# Designing a minibinder for TsaE

The target is tRNA threonylcarbamoyladenosine biosynthesis protein TsaE, from Flavobacteriales.

Target sequence: MTKYINYSIEEIGRTAKIILSLNPSAKIFIFNGEMGSGKTTIIKAIIKELGYEGTVSSPTFPIINEYLNGDKIYHFDFYRIKSRDELLDIGIDEYISSNDWCFIEWPNLIIDMLPDKHIELNIDIISSDNRKLRISYL

Starting binder sequence: NLNKIIKSPEDFIEELDKDHGFVYPEEAFKMFLPKLKSMLEKGIYGTAKESIEMFKQFNKEYEEALAQ

Predicted structure:
């Protein structure tokens, strides 16, 4: 299943609600897009829509932000990661198998490890105030 | 610009991309685009508003068919 939606930053809350509604059983979300496309911004909007209780700013690993909403919510940014071995060293396989929420920027190195029930988001910059999402899921 | 006359598929895509918040399946879009192209080749033109409305109606029927 692949769907499109266009949005602006002003609409990001509504867009986050739509993204969460498309496949309610999926908790793993991967985000593709060039630098400045707004991956972090839409991830934060989605985490806010989940009703997180607060930000855990002292994670064990600096590339992981943790939030709480009954379950744990993890936000990963792999931009500076050079090899899959670095991710295996932090136990990425344990995070993605934990049934916790995972929002992953720059997911290239771990695509092969993802469960079938994941959501892929590709963000294209159309203009300064227009983004196009391509959203793929089973 | 909803009053723009759509004379190419590229014109349609450009104006559709300005319709924020409208969610549509890739398959519905791929099925609609040849229909639009056929109309344009026959000299049947409409505004961006009319062309987007046609796609929205097409998509509604597509999604209703999937729900059966």
């Amino acid at each position: 299943m692949t769907k499109y939606i266009n949005y602006s930053i002003e609409e990001i809350g509504r867009t986050a609600k739509i993204i969460l509604s498309l496949n309610p059983s999926a908790k793993i979300f991967i985000f593709n897009g060039e630098m400045g496309s707004g991956k972090t911004t839409i991830i934060k909007a989605i985490i806010k829509e989940l009703g997180y209780e607060g930000t855990v700013s002292s994670p064990t690993f600096p590339i992981i932000n943790e939030y709480l909403n009954g379950d744990k919510i993890y936000h990963f940014d792999f931009y500076r990661i050079k090899s899959r071995d670095e991710l295996l060293d932090i136990g990425i396989d344990e995070y993605i198998s934990s049934n916790d929420w995972c929002f992953i920027e720059w997911p290239n190195l771990i695509i092969d490890m993802l469960p079938d029930k994941h959501i892929e988001l590709n963000i294209d910059i159309i203009s300064s105030d227009n983004r196009k999402l391509r959203i793929s899921y089973l | 610009n909803l009053n723009k006359i759509i004379k190419s598929p590229e014109d349609f895509i450009e104006e559709l991309d300005k319709d924020h918040g409208f969610v549509y399946p890739e398959e519905a879009f791929k099925m609609f685009l040849p229909k639009l192209k056929s109309m344009l080749e026959k000299g049947i033109y409409g505004t961006a508003k009319e062309s987007i409305e046609m796609f929205k109606q097409f998509n509604k029927e597509y999604e209703e068919a999937l729900a059966q």

All structures and outcomes here are computed predictions, untested by experiment.

## D17S+Y24V+E26V

Say we build D17S+Y24V+E26V into the binder. Gain, loss, or no real change? A large predicted loss, so the starting design remains our baseline.

In that design, Asp17 forms a salt bridge with the target's Lys132. The binder's Tyr24 and Glu26 both rest against target Tyr4, and their side chains hydrogen bond to target Lys132 and Tyr4 respectively. Serine lacks the charge, valine lacks the polar groups, and the candidate cannot be placed reliably. Any of the three changes could be responsible.

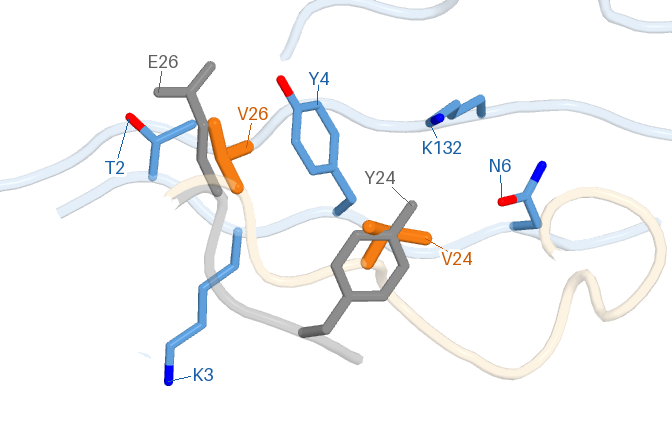
E26V and Y24V overlaid on the baseline pose near target Thr2, Tyr4 and Lys132, with old side chains gray, new ones orange and target residues blue. Here and below, any dashes link polar atoms that lie close in one sampled model; only those that persist from model to model count as bonds in the text.

## D19S

Give me a call on D19S: keep, cut, or indifferent? Cut; predicted binding worsens.

The binder's Asp19 sits in a loop and only grazes target Asn6, yet with serine there is no dependable binding position. So faint a contact does not explain the result. Perhaps aspartate helps shape the loop.

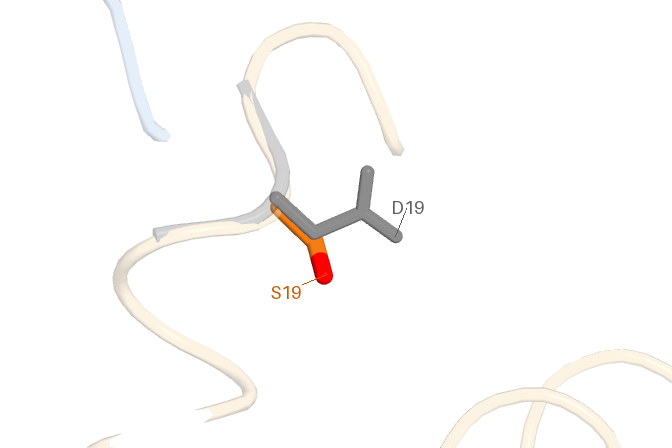
D19S, with no target residue near enough to show.

## L2K+P25S+K30E

Does L2K+P25S+K30E compromise recognition of the target? No, predicted recognition improves greatly, and this candidate becomes the baseline.

In the binder's loop, Pro25 only brushes target Thr2 and Lys3, whereas Ser25 settles against that lysine. Binder positions 2 and 30 make no lasting contact before or after. Meanwhile, in the binder's third helix, Glu63 gains a salt bridge to target Lys3 and Leu66 meets target Met1. Removing a rigid proline may let the binder seat itself better, though no change is tested alone.

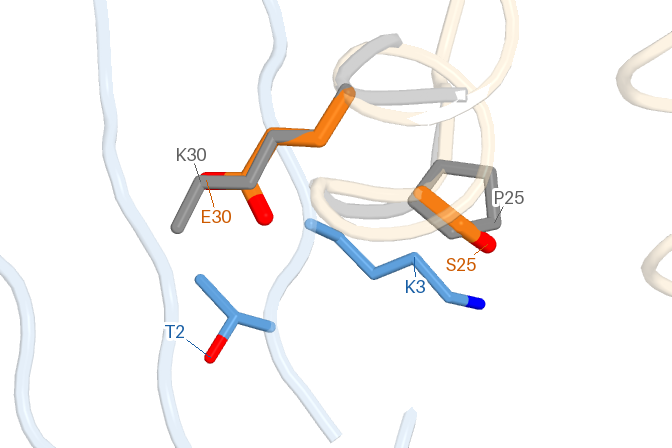
P25S and K30E, shown with target Thr2 and Lys3.

## D17S+H20S+G21Y

What does D17S+H20S+G21Y do to binding? It severely impairs predicted binding, and the baseline stands.

The binder's Ser17 loses the salt bridge to target Lys132, and binder Tyr24 loses its hydrogen bond there too. Ser20 merely skims the target where histidine fitted closely. The new Tyr21 keeps the backbone bond to target Asn6 and adds contacts with target Tyr7, Glu11 and Arg14, but these apparently cannot repay the losses.

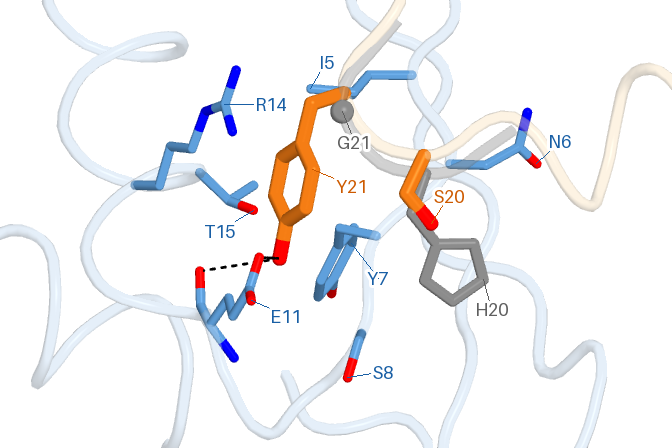
G21Y and H20S among target Asn6, Tyr7, Ser8, Glu11 and Arg14.

## H20P

Suppose we introduce H20P alone. Gain, loss, or no real change? A large loss in modelled binding.

The binder's His20 lies against target Asn6, Tyr7, Glu11 and Asn130, hydrogen bonding to the last two. Proline hardly reaches target Asn6 and Glu11, and a new bond from the binder's Gly21 backbone to target Arg14 does not compensate. This loop position probably needs more reach and polarity than proline offers, and may also dislike its stiffness.

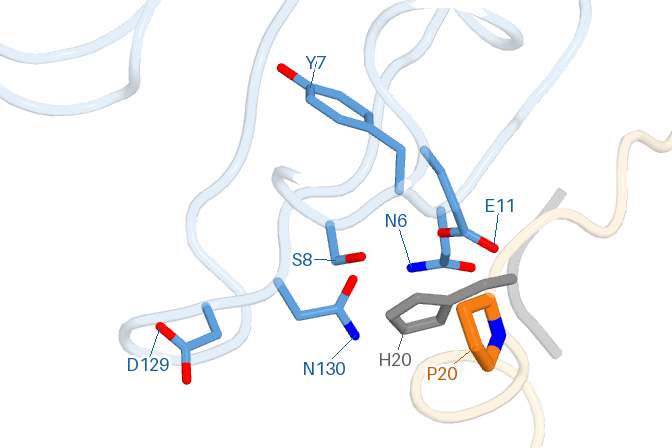
H20P beside target Asn6, Tyr7, Glu11 and Asn130.

## D17E+H20Q+G21H

What is your call on D17E+H20Q+G21H: keep, cut, or indifferent? Cut; computed binding is much worse.

No convincing complex emerges. Glutamate keeps the charge facing target Lys132 but moves it outward, glutamine replaces the ring beside target Glu11, and histidine adds bulk where the binder's Gly21 pairs with the backbone of target Asn6. Exact geometry may matter here, although we cannot single out a culprit.

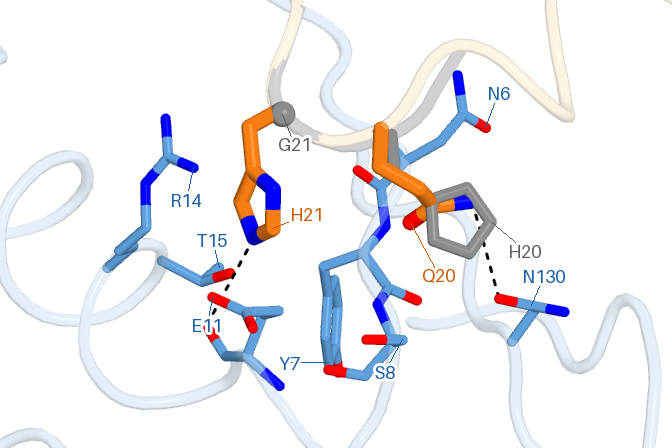
H20Q and G21H near target Asn6, Tyr7, Glu11, Arg14 and Asn130.

## Y24D

Does Y24D compromise recognition? Yes, predicted recognition suffers badly.

The binder's Tyr24 pairs its backbone with target Tyr4, leans on that residue, and hydrogen bonds to target Lys132. An acid near a lysine sounds attractive, but this candidate finds no settled position. Aspartate is probably too short to bridge the same distance, and it has no ring to pack with.

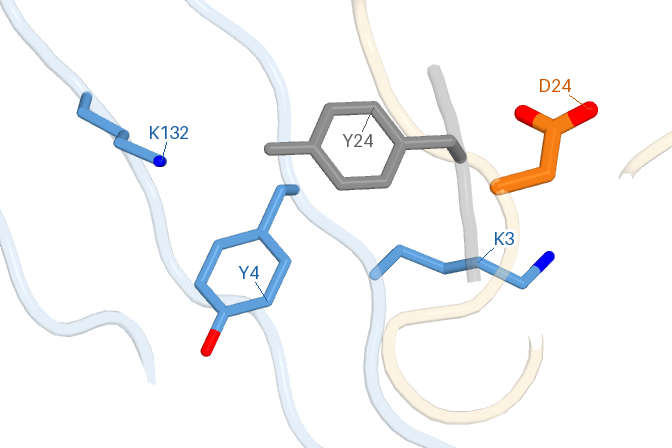
Y24D overlaid on the baseline pose, with target Lys3, Tyr4 and Lys132.

## G21N+E26F+E63W

How does G21N+E26F+E63W affect binding? It weakens predicted binding sharply.

In the current baseline, Glu26 has a salt bridge to target Arg134, and Glu63 has one to target Lys3. Aromatic replacements can form neither, while asparagine puts a side chain on the loop glycine opposite target Asn6. The candidate's placement becomes uncertain. Lost charge pairing is one plausible cause.

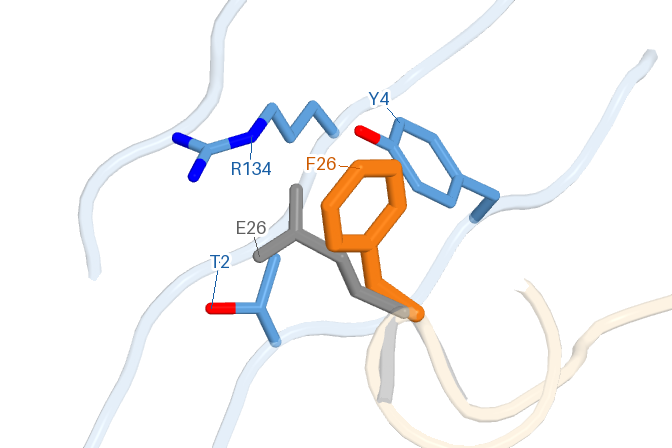
E26F overlaid on the baseline pose, with target Thr2, Tyr4 and Arg134.

## I13M+F29L+K35L

Say we engineer in I13M+F29L+K35L. Gain, loss, or no real change? A predicted gain, and all three changes enter the baseline.

In the binder's first helix, Met13 lightly touches target Lys132, whereas isoleucine had no consistent contact. Positions 29 and 35, in its second helix, stay off the interface. The contacts explain little. Leucine favors helices, so a steadier binder fold is one possibility.

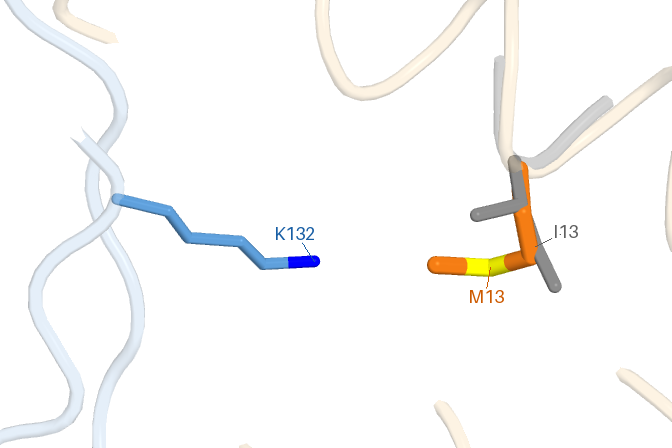
I13M beside target Lys132.

## F22I+E26P+L66Y

Keep, cut, or indifferent on F22I+E26P+L66Y? Cut; expected binding falls steeply.

The baseline's Glu26 makes a backbone hydrogen bond with target Thr2, besides engaging target Tyr4 and Arg134. Proline has neither a backbone NH nor an acidic group, which could explain why no trustworthy complex forms. However, the binder also loses its Phe22 ring and gains bulk where its Leu66 meets target Met1, so the blame may be shared.

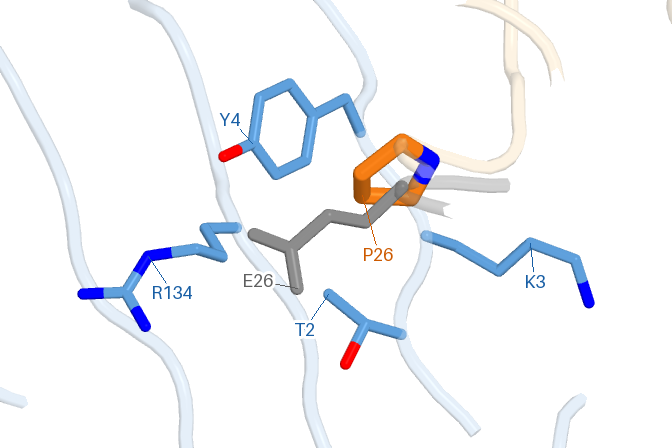
E26P with target Thr2, Lys3, Tyr4 and Arg134.

## K7H

Is recognition compromised by K7H? No, it is predicted to improve, and His7 joins the baseline.

Neither lysine nor histidine at this binder loop position holds a contact with the target. The interface therefore offers no explanation, and any benefit is presumably indirect.

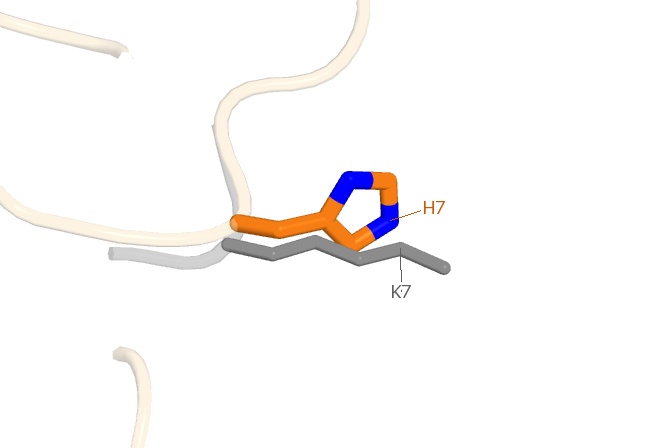
K7H, with no target residue close enough to draw.

## H20K

Can you explain what H20K does to binding? It leaves predicted binding about the same, so the baseline keeps histidine.

The binder's Lys20 still lies along target Asn6, Tyr7, Glu11 and Asn130, and now Ser8 as well. It gives up the hydrogen bond to target Glu11 but reaches target Asp129, forming a salt bridge and bonding to its backbone. Unlike proline, a long side chain with a polar tip seems able to make an even trade.

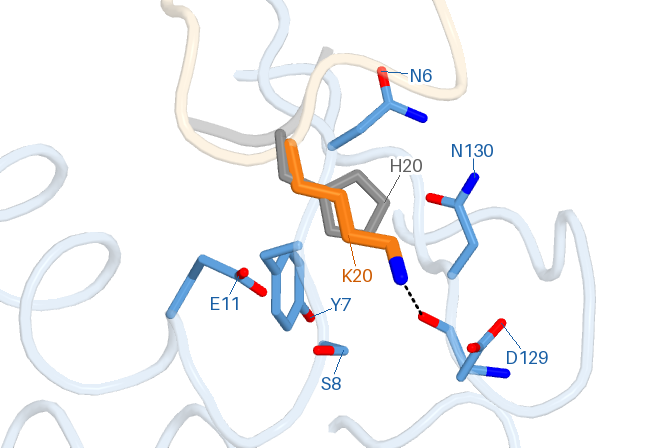
H20K among target Asn6, Tyr7, Ser8, Glu11, Asp129 and Asn130.

## V23A+E26L+L66I

Imagine V23A+E26L+L66I in the binder. Gain, loss, or no real change? A large computed loss.

The binder's Val23 nestles against target Lys3, Ile5 and Ile18, a largely nonpolar patch that alanine would fill less well. Leucine cannot reproduce the polar side-chain bonds of binder Glu26, and isoleucine alters the shape facing target Met1. Together they leave the binding position unresolved.

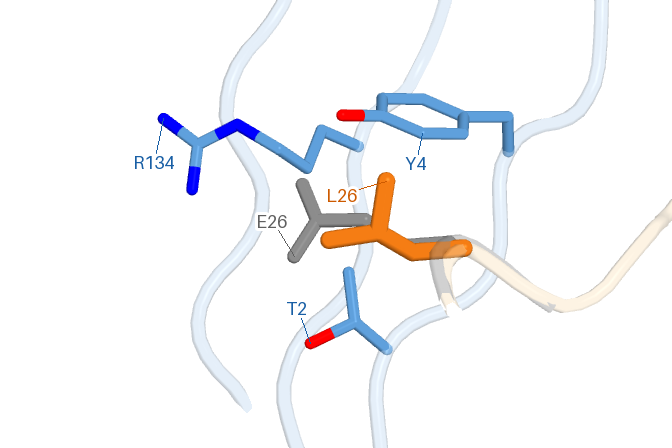
E26L with target Thr2, Tyr4 and Arg134.

## F22V

Give me a verdict on F22V: keep, cut, or indifferent? Cut; predicted binding becomes far worse.

The binder's Phe22 has only glancing contact with target Tyr4 and Ile5. Valine retains this and brushes target Asn6 too, so the contacts do not account for the drop. The larger ring may brace the binding loop against the rest of the binder.

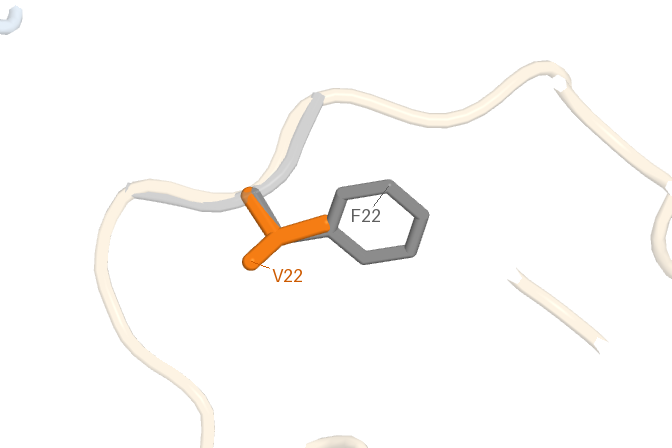
F22V, with no target residues drawn.

## L16E+D17N+G21S

Does L16E+D17N+G21S compromise recognition? Yes, modelled recognition is heavily compromised, with no reliable fit to the target.

Asparagine removes the charge that binder Asp17 offers target Lys132. Glutamate replaces a first-helix leucine that just reaches target Asn6, and serine restricts the flexible glycine backbone paired with that same residue. Each could disturb this end of the interface.

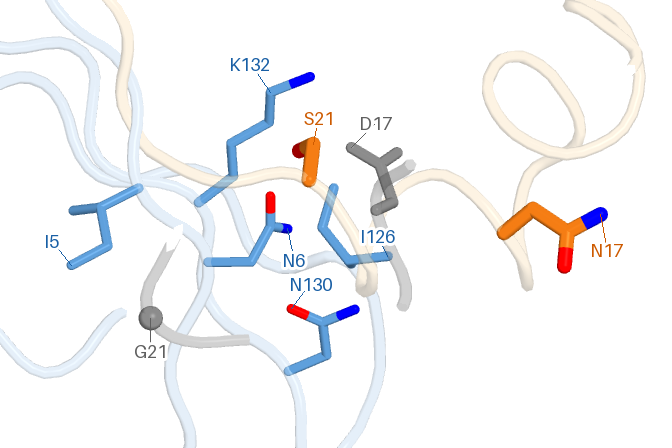
D17N and G21S overlaid on the baseline pose, near target Asn6, Asn130 and Lys132.

## D17E+F22L+E26D

What happens to binding with D17E+F22L+E26D? It is predicted to be greatly impaired.

Both acids stay acidic and the binder's position 22 stays hydrophobic, yet no clear bound arrangement survives. The acid facing target Lys132 grows longer and the one facing target Arg134 shorter, so reach may matter. But F22V is damaging alone, and losing that ring could be enough here too.

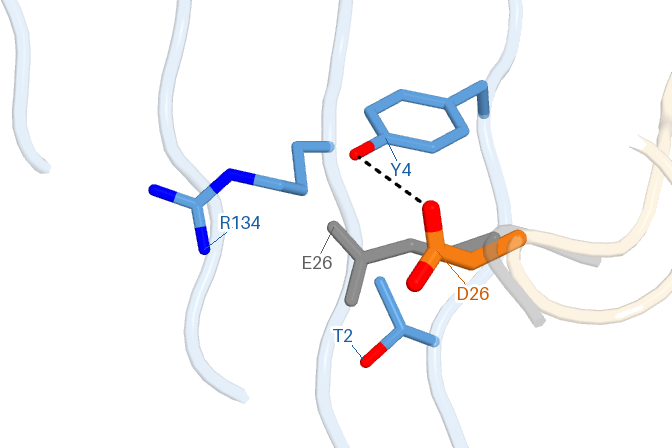
E26D with target Thr2, Tyr4 and Arg134.

## L16R+V23A+E26K

Say we make L16R+V23A+E26K. Gain, loss, or no real change? A heavy predicted loss.

Lysine puts a positive charge where the binder's Glu26 pairs with target Arg134, inviting repulsion. Alanine trims the side chain against target Ile5 and Ile18, and arginine adds charge near target Asn6. Since the candidate cannot be positioned with confidence, these remain likely contributors only.

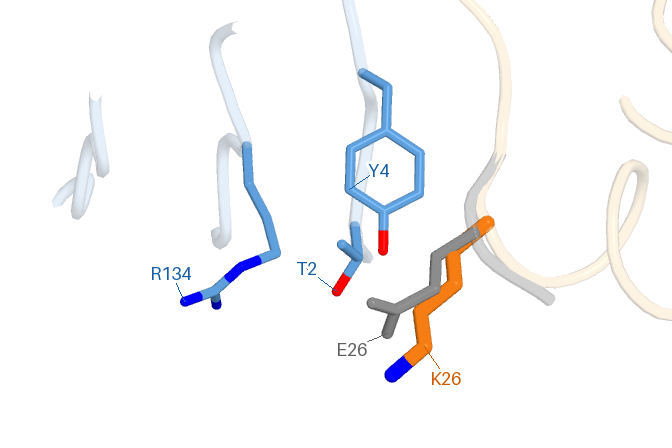
E26K with target Thr2, Tyr4 and Arg134.

## F22Y+E26H+E63W

How would you call F22Y+E26H+E63W: keep, cut, or indifferent? Cut; computed binding worsens greatly.

The binder's Tyr22 remains in faint contact, and its His26 keeps the bonds to target Thr2 and Tyr4 but loses the salt bridge to target Arg134. Its Trp63 lies against target Met1 and Lys3 without the former charge pairing. The binder shifts, and its Leu66 leaves target Met1. New packing seems a poor substitute for the salt bridges, though the changes are not separated.

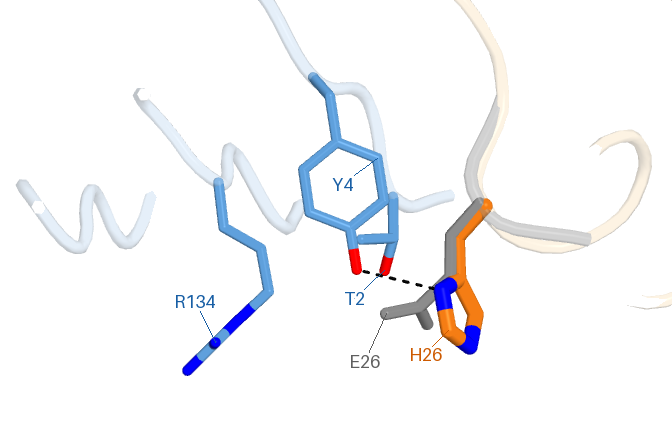
E26H with target Thr2, Tyr4 and Arg134.

## Y24E

Does Y24E compromise recognition? Yes, severely, according to the prediction.

Glutamate reaches farther than aspartate, yet it too leaves the binder without a credible placement. With both acids failing alone, the likely lesson is that a negative charge near target Lys132 cannot replace tyrosine's hydrogen bond there and its packing against target Tyr4.

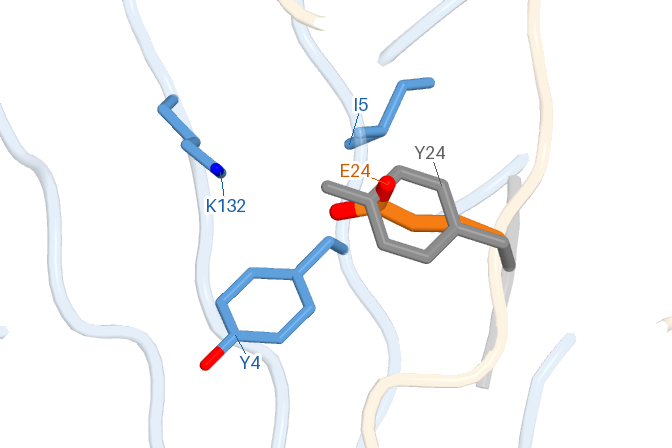
Y24E overlaid on the baseline pose, with target Tyr4, Ile5 and Lys132.

## The resulting design

The best design carries L2K+K7H+I13M+P25S+F29L+K30E+K35L and is predicted to bind far better than the start, with a confidently modelled interface.

Final binder sequence: NKNKIIHSPEDFMEELDKDHGFVYSEEALEMFLPLLKSMLEKGIYGTAKESIEMFKQFNKEYEEALAQ

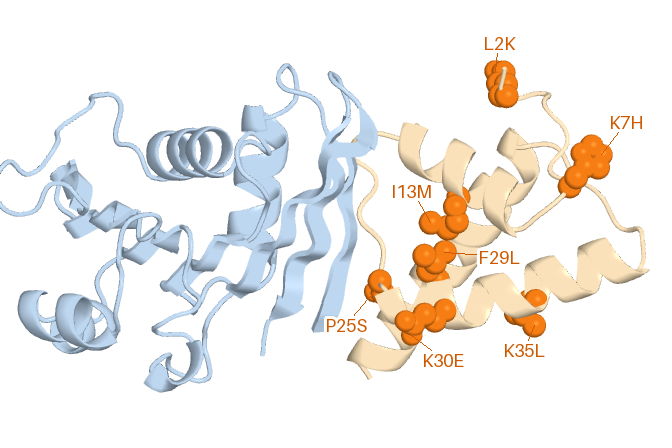
The whole final complex, with the target pale blue, the binder pale orange and side chains that differ from the start as orange spheres.

## What does this target want from a binder?

The predictions favor a binder that runs along the target's first strand, with the backbones of binder Gly21, Tyr24 and Glu26 bonded to target Asn6, Tyr4 and Thr2. Around that pairing, they favor acids at binder positions 17, 26 and 63, facing target Lys132, Arg134 and Lys3. Nonpolar Val23 and Leu66 and a small Ser25 add to the binder's packing. These side-chain preferences rest on contacts and combined changes.

Single changes give firmer guidance for the binder: tyrosine over an acid at 24, histidine or lysine over proline at 20, phenylalanine over valine at 22, aspartate over serine at 19, and histidine over lysine at 7.

The predictions discourage stripping the loop's aromatic rings, removing the paired charges, or assuming that a residue with little target contact is expendable. Every predicted improvement leaves the main contact residues intact and changes positions beside or away from them.